# Nanobody replacements against a Fibrobacterota response regulator

Target, a response regulator from Fibrobacterota (possibly a single domain of it): MNTPPKILIIDDSHDALDMLEIMLYKEYDIMTSLNGFDGLKRAEEETPDLIITDIMMPVMDGIRLFNNLKKQSKTAHIPVIAVTSFLKKITRRSLRNIGFDAVISKPFDRKLILDTINKILLKAVPVETSNDGPQT

Starting nanobody, numbered sequentially along the chain: QVQLVESGGGLVQAGDSLRLSCAASGRTDGIRVLGWFRQAPGKERERVASILAGSGVTDYADSVKGRFTISRDNAKRTLYLQMNTLKPEDTAVYYCAAFFSAINPYWGQGTQVTVSS

Modelled complex:
Amino acid sequence: MNTPPKILIIDDSHDALDMLEIMLYKEYDIMTSLNGFDGLKRAEEETPDLIITDIMMPVMDGIRLFNNLKKQSKTAHIPVIAVTSFLKKITRRSLRNIGFDAVISKPFDRKLILDTINKILLKAVPVETSNDGPQT
Amino acid sequence: QVQLVESGGGLVQAGDSLRLSCAASGRTDGIRVLGWFRQAPGKERERVASILAGSGVTDYADSVKGRFTISRDNAKRTLYLQMNTLKPEDTAVYYCAAFFSAINPYWGQGTQVTVSS
């Protein structure tokens, strides 16, 4: 039985952190941080398999957090999902162009979040091939 | 180490209500999530309801939404499941669970709920 992936969730809203934890706790080991600075420190210390971050946070927003994560060799490889409720100022396309691995809108849909995490984590893990030849 | 003991199961008719209890003893600090799970004969164990130990935020399986309510009494260290409008499909062994992490949750021994038509 494999060890569940470790996910760090960074959001300045307690309600958002609680919602994501109750949705994900059975499948993943969840860590939470209330701000970008603590989130960055936790990412360096714990080396999670995936990070979910809010964009609109005071002091260190999610884009600044993302840039700092990508500058450091310890955290540069960690995939990052952006979550946001401010679609008018920041589009999904703009966030993907910055380099986020996925963008999810609030309010959260459990199936969408689980499917997104699984898709990203499968790409990050070598997969035993099932295509040794053409299928008939 | 935490110990969990379920009670309140039994045989009832469709449409009846039951309240399950789960008494916790031992080390309960550090529990992140408490939950009720069930396993019907020949099926895998499934989540019924969950509650965050800190904030009390809850979540339910679609099959029980509006009929079941998870709650707790911290003073008594007891988790509850109020089950209303029971259906034969709710027949299962019901388990209480405590999650310190996703790895190796602690389980109770289970209580049988049987709903006859």
């Amino acid at each position: 039985m494999n060890t569940p992936p470790k996910i760090l969730i960074i959001d300045d809203s307690h309600d958002a952190l609680d919602m994501l934890e109750i949705m994900l706790y059975k499948e993943y080991d969840i860590m939470t941080s209330l701000n970008g600075f603590d989130g960055l420190k936790r990412a360096e210390e714990e080396t999670p398999d995936l990070i979910i971050t809010d964009i609109m946070m005071p002091v260190m927003d999610g884009i600044r957090l993302f840039n700092n994560l990508k500058k450091q060799s310890k955290t540069a490889h960690i995939p990052v999902i952006a979550v946001t409720s401010f679609l008018k100022k920041i589009t999904r396309r703009s966030l993907r162009n910055i380099g986020f691995d996925a963008v999810i809108s609030k309010p959260f849909d459990r199936k969408l979040i689980l499917d997104t995490i699984n898709k990203i984590l499968l790409k990050a893990v070598p997969v035993e091939t099932s295509n040794d030849g053409p299928q008939t | 180490q935490v110990q969990l003991v379920e009670s309140g199961g039994g045989l009832v008719q469709a449409g009846d209500s039951l309240r399950l209890s789960c008494a916790a003893s031992g080390r309960t600090d550090g529990i992140r999530v408490l939950g009720w799970f069930r396993q019907a004969p020949g099926k895998e164990r499934e989540r019924v309801a969950s509650i965050l130990a800190g904030s009390g935020v809850t979540d339910y399986a679609d099959s029980v939404k509006g009929r079941f309510t998870i709650s707790r009494d911290n003073a008594k260290r007891t988790l509850y499941l109020q089950m209303n409008t029971l259906k034969p499909e709710d027949t299962a062994v019901y388990y209480c669970a405590a999650f310190f992490s996703a790895i190796n949750p602690y389980w109770g021994q289970g209580t049988q709920v049987t709903v006859s038509s």

All structures and outcomes here are computed, not measured, and come from assessing the interface in predicted complexes.

## Serine 50 to isoleucine and leucine 52 to lysine

With serine 50 changed to isoleucine and leucine 52 to lysine, both in CDR2, the nanobody is expected to be a much weaker binder than the template. The template is the best design so far, at this point the starting sequence.

In the template, the binder's Ser50 sits against Ile22 and Tyr25 on a target helix and hydrogen-bonds to the tyrosine. The binder's Leu52 rests on Asp18, Glu21 and Ile22 of the same helix. The mutant cannot be placed reliably, so its contacts are unknown. Isoleucine lacks the serine's hydroxyl, and lysine puts a charge where leucine offers a nonpolar surface. Either could be responsible, and neither is kept.

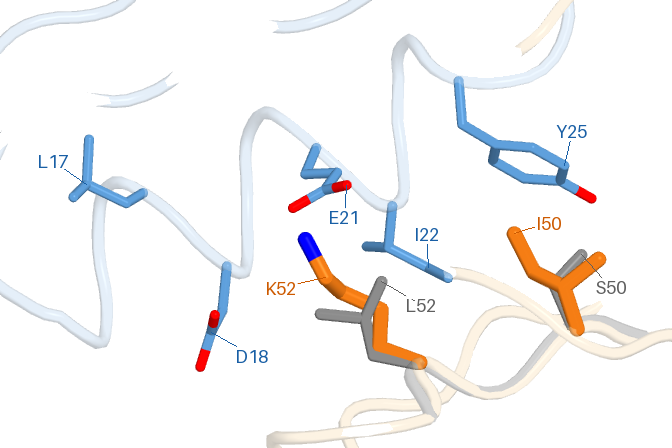
Isoleucine 50 and lysine 52 are laid onto the template's pose near target Asp18, Glu21, Ile22 and Tyr25, with old side chains in gray, new ones in orange and target residues in blue. Each close-up shows one of several predicted models, with close polar atoms joined by dashes; the text counts only contacts that most of the models share.

## Serine 55 to asparagine and serine 101 to alanine

Replacing serine 55 with asparagine in CDR2 and serine 101 with alanine in CDR3 makes predicted binding much weaker.

The template's Ser55 hydrogen-bonds to target Asp18, while its Ser101 only grazes target Asp29. No dependable complex emerges for the mutant. Asparagine may not fit the geometry of the serine's bond, and alanine removes a polar group near an acid, but their effects cannot be separated. The template keeps both serines.

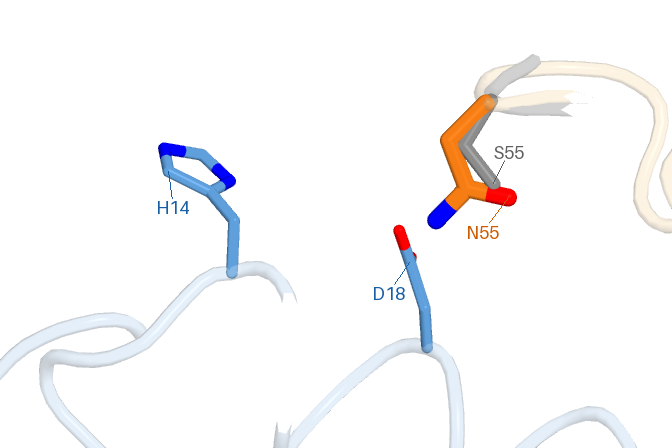
Serine 55 to asparagine is overlaid on the template's pose beside target His14 and Asp18.

## Leucine 52 to isoleucine

The modelled interaction gets much weaker when leucine 52 alone becomes isoleucine.

The binder's Leu52 lies across target Asp18, Glu21 and Ile22, whereas the mutant has no well-defined position on the target. The two side chains have the same size and similar hydrophobicity, but isoleucine branches right next to the backbone. This suggests that shape matters at this site. Leucine stays.

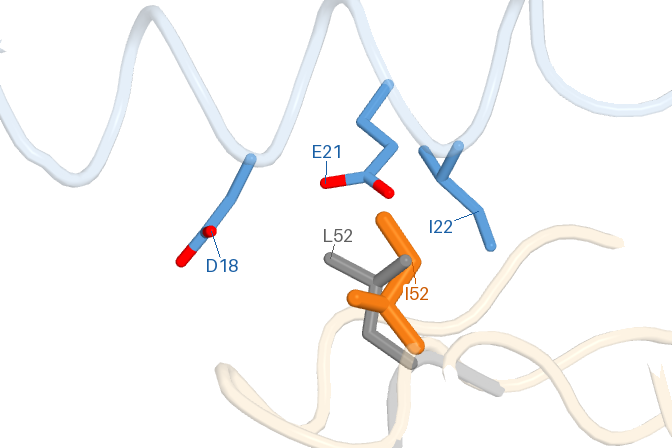
Leucine 52 to isoleucine is superimposed on the template's pose with target Asp18, Glu21 and Ile22.

## Serine 101 to asparagine

Changing serine 101 to asparagine leaves predicted binding about the same.

The binder's serine makes only marginal contact with target Asp29, and the asparagine finds no consistent partner. The neighbouring binder residue, Ala102, also loses its backbone hydrogen bond to Asp29, with no evident net cost. Position 101 appears to contribute little in this template, and the replacement is not adopted.

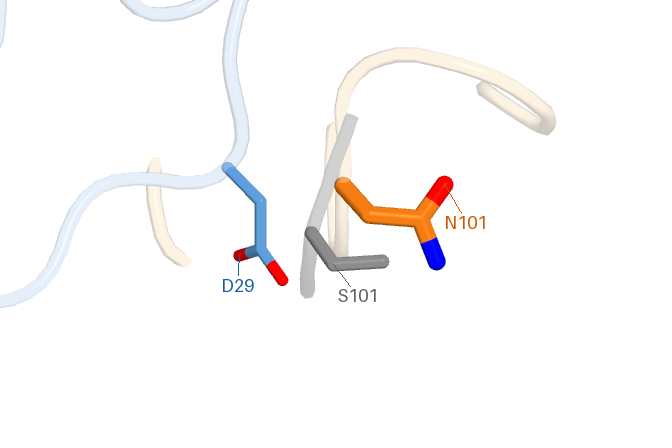
Serine 101 to asparagine is shown next to target Asp29.

## Serine 55 to arginine

A mutant with serine 55 changed to arginine is expected to be a stronger binder.

Where the binder's serine hydrogen-bonds to target Asp18, the arginine forms salt bridges with both Asp15 and Asp18 and leans against His14 and Asp18. A long, positively charged side chain suits this acidic stretch of helix, and its reach and charge probably account for the gain. Arg55 enters the template.

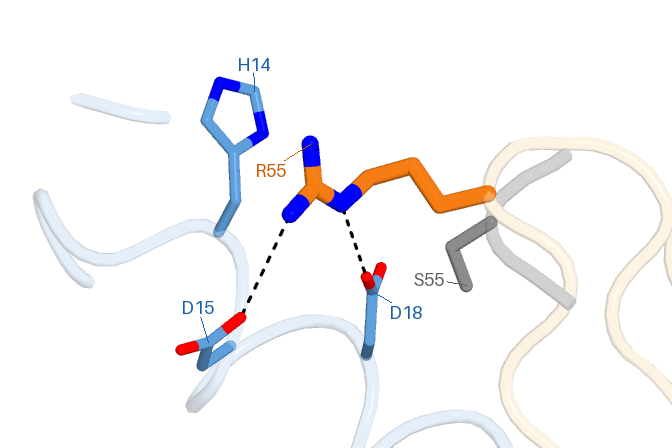
Serine 55 to arginine is shown with target His14, Asp15 and Asp18.

## Arginine 55 to glutamine and serine 101 to leucine

Predicted binding is much weaker with arginine 55 changed to glutamine and serine 101 to leucine.

The mutant yields no trustworthy model of the complex. Neutral glutamine cannot reproduce the template's salt bridges to target Asp15 and Asp18, and leucine brings nonpolar bulk to a position at the edge of target Asp29. Lost charge may not be the whole explanation, since the starting design has a defined pose with a neutral serine at 55. Both replacements are dropped.

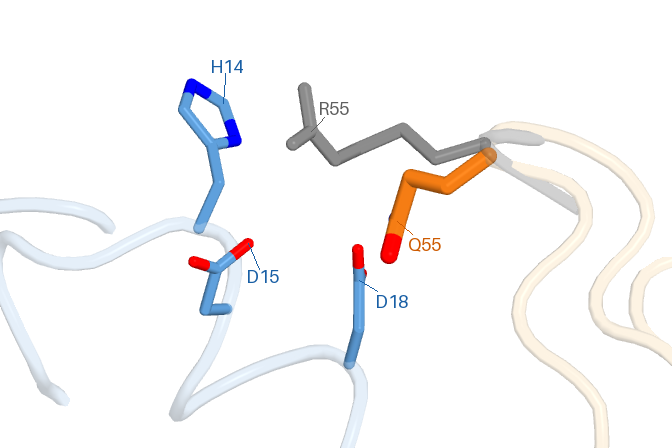
Arginine 55 to glutamine is laid onto the template's pose near target His14, Asp15 and Asp18.

## Isoleucine 103 to phenylalanine

When isoleucine 103 in CDR3 becomes phenylalanine, the modelled interaction gets stronger.

In the current template, the binder's Ile103 touches only Pro4 in the target's N-terminal loop. Phenylalanine keeps that contact and extends over Asn2 and Thr3. Aromatic rings often sit well against proline, and the broader coverage of the loop is a likely source of the improvement. Phe103 is carried forward alongside Arg55.

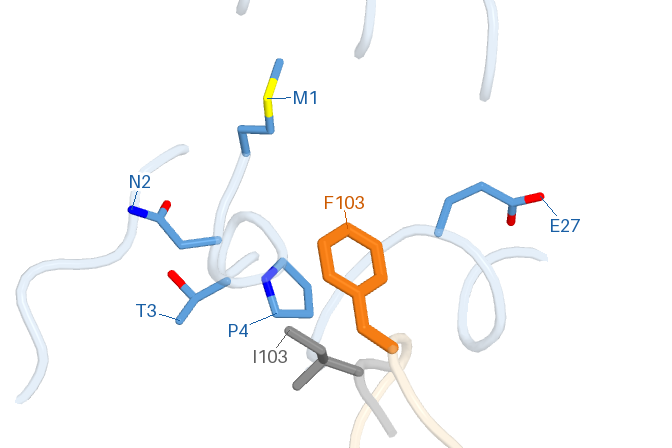
Isoleucine 103 to phenylalanine is shown with target Met1, Asn2, Thr3, Pro4 and Glu27.

## Serine 101 to histidine

With serine 101 replaced by histidine, predicted binding is essentially unchanged.

In this template, the binder's Ser101 hydrogen-bonds to target Asp29. Histidine preserves a hydrogen bond and also rests against the aspartate, but the added contact brings no clear benefit. Together with the asparagine result, this suggests that the position tolerates polar side chains of different sizes. Serine remains.

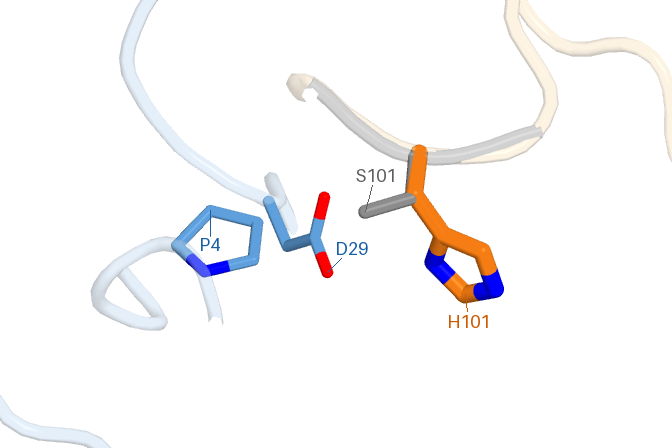
Serine 101 to histidine is shown beside target Pro4 and Asp29.

## Leucine 52 to isoleucine, with Arg55 and Phe103 present

Leucine 52 to isoleucine, now made in the template carrying Arg55 and Phe103, gives a mutant expected to be a much weaker binder.

This time the complex can be modelled, and the binder's isoleucine meets the same target residues as leucine: Asp18, Glu21 and Ile22. The contacts therefore do not explain the loss. A poorer fit of the branched side chain, against the helix or within CDR2, would be consistent with both isoleucine mutants. The template retains Leu52.

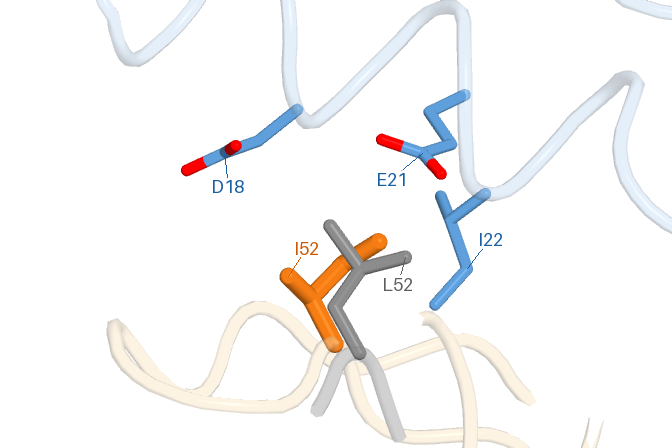
Leucine 52 to isoleucine is shown against target Asp18, Glu21 and Ile22.

## Valine 57 to threonine and phenylalanine 99 to tyrosine

Predicted binding is stronger after changing valine 57 to threonine in CDR2 and phenylalanine 99 to tyrosine in CDR3.

Each replacement adds a hydroxyl while largely preserving shape. The binder's Thr57 keeps valine's contact with target Asp18 and adds a hydrogen bond to it. Its Tyr99 lies against target Tyr25 and Lys26, just as the phenylalanine does. Elsewhere, the binder's framework Arg47 comes close to target Lys26, a potentially unfavourable pairing of positive charges.

The new hydrogen bond is a plausible contributor, but neither replacement is tested alone, so the gain belongs to the pair. Both join the template.

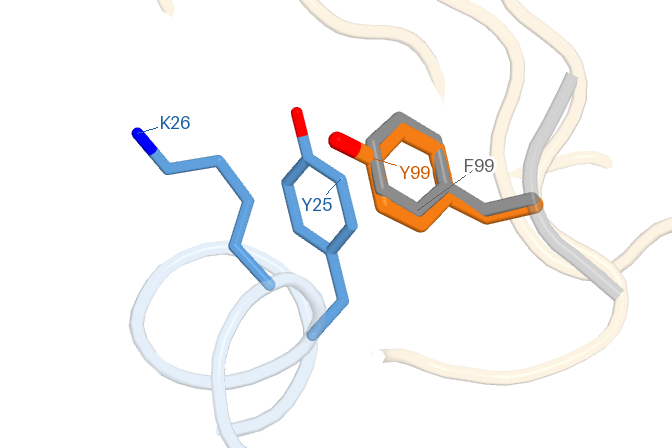
Phenylalanine 99 to tyrosine is shown with target Tyr25 and Lys26.

## Arginine 55 to serine and alanine 102 to proline

Returning arginine 55 to serine while changing alanine 102 to proline in CDR3 makes the modelled interaction much weaker.

At binder position 55, the salt bridges to target Asp15 and Asp18 and the contact with His14 give way to a hydrogen bond with Asp18. The template's Ala102 nestles against target Pro4, Lys26, Glu27 and Tyr28, with a backbone hydrogen bond to Asp29. Proline, which has no backbone NH, still touches Pro4, Glu27, Tyr28 and Asp29 but loses that bond and the Lys26 contact.

Other contacts shift too. The binder's Ser101 loses its hydrogen bond to target Asp29, and Arg32 in CDR1 gains a salt bridge to that aspartate. The binder's Phe103 trades target Thr3 for Glu27, and its Arg47 is no longer close to target Lys26.

The earlier comparison of serine and arginine suggests that position 55 explains part of the loss. Proline's share is uncertain, and neither replacement is kept.

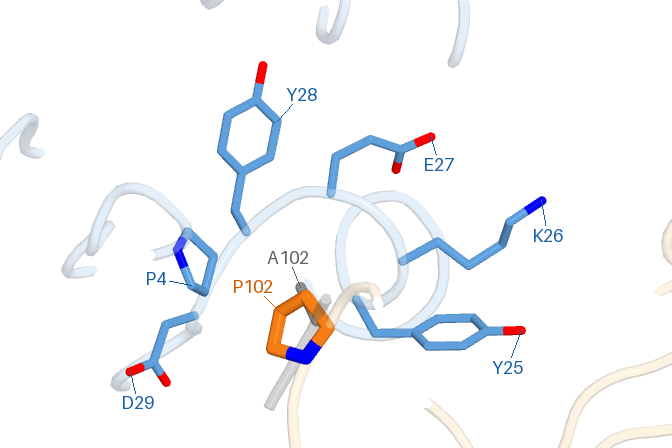
Alanine 102 to proline is shown among target Pro4, Tyr25, Lys26, Glu27, Tyr28 and Asp29.

## Tyrosine 99 to glutamate

With tyrosine 99 changed to glutamate, the nanobody is expected to be a much weaker binder.

The template's aromatic ring lies against target Tyr25 and Lys26, while the mutant's placement is too uncertain to assign contacts. Glutamate could in principle pair with the lysine, but it cannot supply a broad, flat surface. Since phenylalanine and tyrosine both make these contacts, the ring is probably what this site needs. Tyr99 stays.

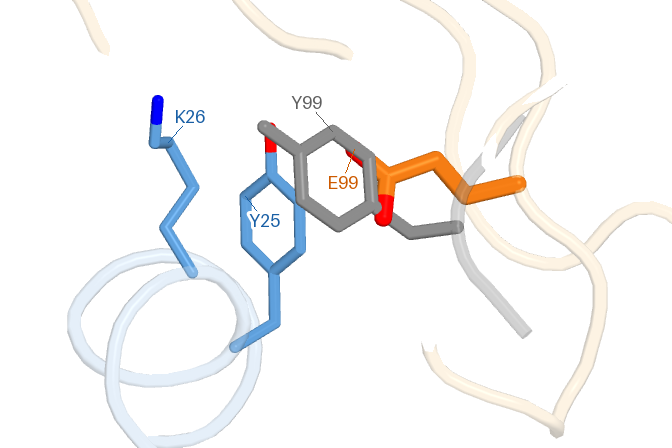
Tyrosine 99 to glutamate is shown near target Tyr25 and Lys26.

## Tyrosine 99 to phenylalanine and phenylalanine 103 to leucine

The modelled interaction gets weaker when tyrosine 99 reverts to phenylalanine and phenylalanine 103 becomes leucine.

The binder's Phe99 still contacts target Tyr25 and Lys26. Its Leu103 reaches only target Pro4, giving up Asn2 and Thr3, and its Arg47 is no longer near target Lys26. Reduced coverage of the N-terminal loop echoes the earlier isoleucine at 103 and may explain the decline, although the missing hydroxyl at 99 could also matter. The template is unchanged.

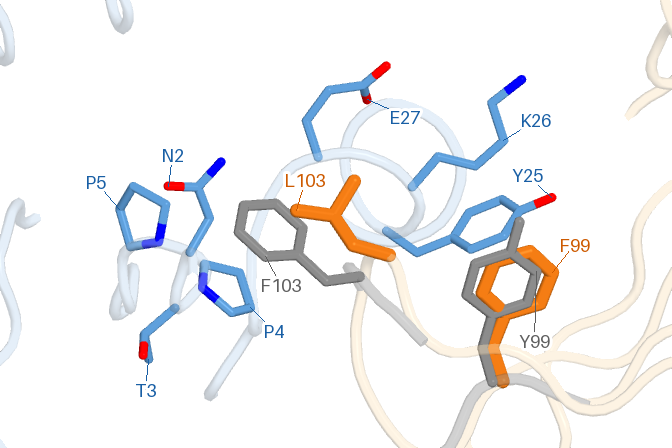
Tyrosine 99 to phenylalanine and phenylalanine 103 to leucine are shown with target Asn2, Thr3, Pro4, Tyr25 and Lys26.

## Leucine 52 to glutamate

Replacing leucine 52 with glutamate makes predicted binding much weaker.

The mutant does not settle into a credible pose. In the template's arrangement, its negative charge would sit beside target Asp18 and Glu21 and over nonpolar Ile22, so repulsion and lost hydrophobic contact are both plausible. Because isoleucine also fares poorly, charge is unlikely to be this site's only constraint. Leucine is retained.

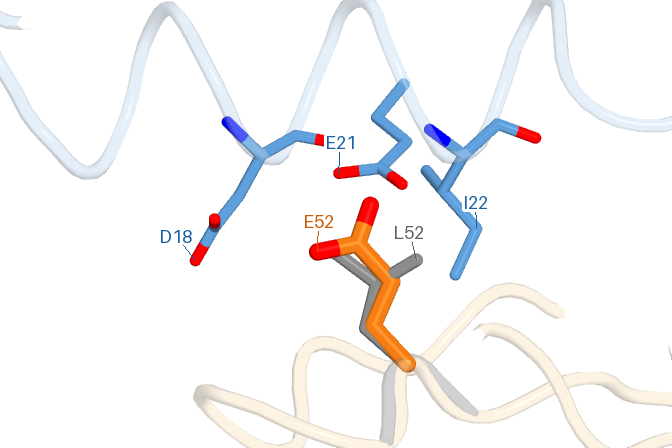
Leucine 52 to glutamate is overlaid on the template's pose beside target Asp18, Glu21 and Ile22.

## Phenylalanine 103 to methionine

Phenylalanine 103 to methionine leaves the modelled interaction about as strong as the template's.

The binder's methionine keeps contact with target Pro4 but not with Asn2 or Thr3, and its backbone hydrogen-bonds to the backbone of target Lys26. The binder's Ala102 meanwhile loses its contact with that lysine. The new bond may offset the reduced coverage, which suggests that a ring is not the only workable choice here. Phe103 remains in the template.

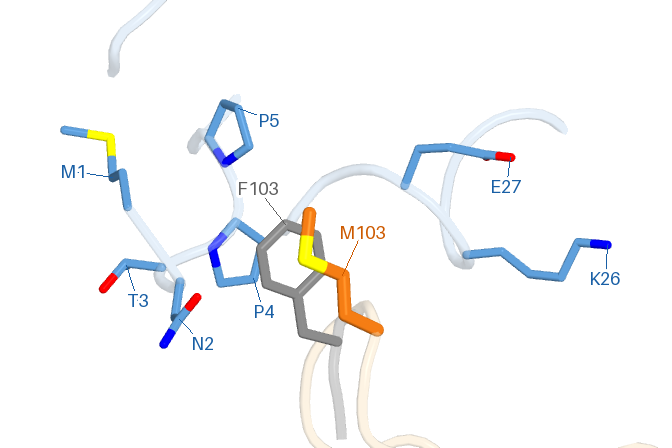
Phenylalanine 103 to methionine is shown with target Asn2, Thr3, Pro4, Lys26 and Glu27.

## The resulting nanobody

The best design carries serine 55 to arginine, valine 57 to threonine, phenylalanine 99 to tyrosine and isoleucine 103 to phenylalanine. It is expected to be a much stronger binder than the starting nanobody, and its interface is modelled with confidence.

Final sequence: QVQLVESGGGLVQAGDSLRLSCAASGRTDGIRVLGWFRQAPGKERERVASILAGRGTTDYADSVKGRFTISRDNAKRTLYLQMNTLKPEDTAVYYCAAYFSAFNPYWGQGTQVTVSS

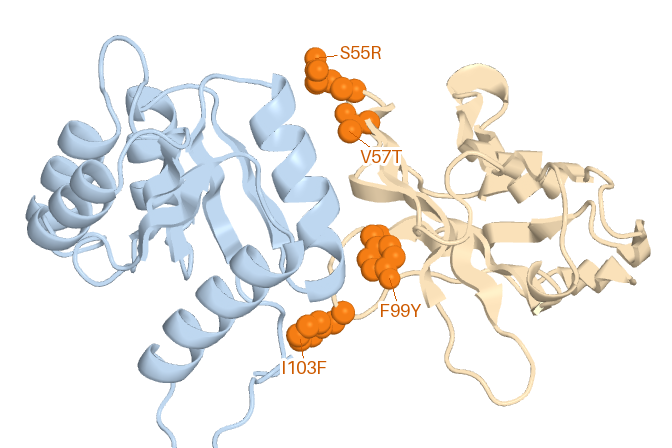
The final complex is shown with the target in pale blue, the binder in pale orange and the side chains that differ from the start as orange spheres.

## What the target wants from a binder

Along the target helix, the predictions favour a long, positive side chain at binder position 55, where arginine reaches Asp15 and Asp18. They favour leucine at 52, fitted against Asp18, Glu21 and Ile22, and an aromatic ring at 99 against Tyr25 and Lys26. Threonine at 57, which hydrogen-bonds to Asp18, is favoured in combination with tyrosine at 99.

At the target's N-terminal loop, the predictions favour phenylalanine at binder position 103, with methionine a comparable alternative. Binder position 101 accepts serine, asparagine or histidine with little predicted difference.

Other interface positions are never varied alone, so their importance is inferred from contacts. The binder's Arg32 forms a salt bridge with target Glu21, and its Asp59 forms one with target Arg110. Its Val33 and Ser50 meet target Tyr25, its Phe37 meets target Lys26, and its Ala102 backbone bonds to target Asp29.

The predictions argue against isoleucine or glutamate at binder position 52, glutamate at 99, and a return to serine at 55 or isoleucine at 103. Isoleucine at 50, lysine at 52, asparagine or glutamine at 55, alanine or leucine at 101, proline at 102 and leucine at 103 appear only in double mutants with weaker predicted binding, so they call for caution without being individually ruled out.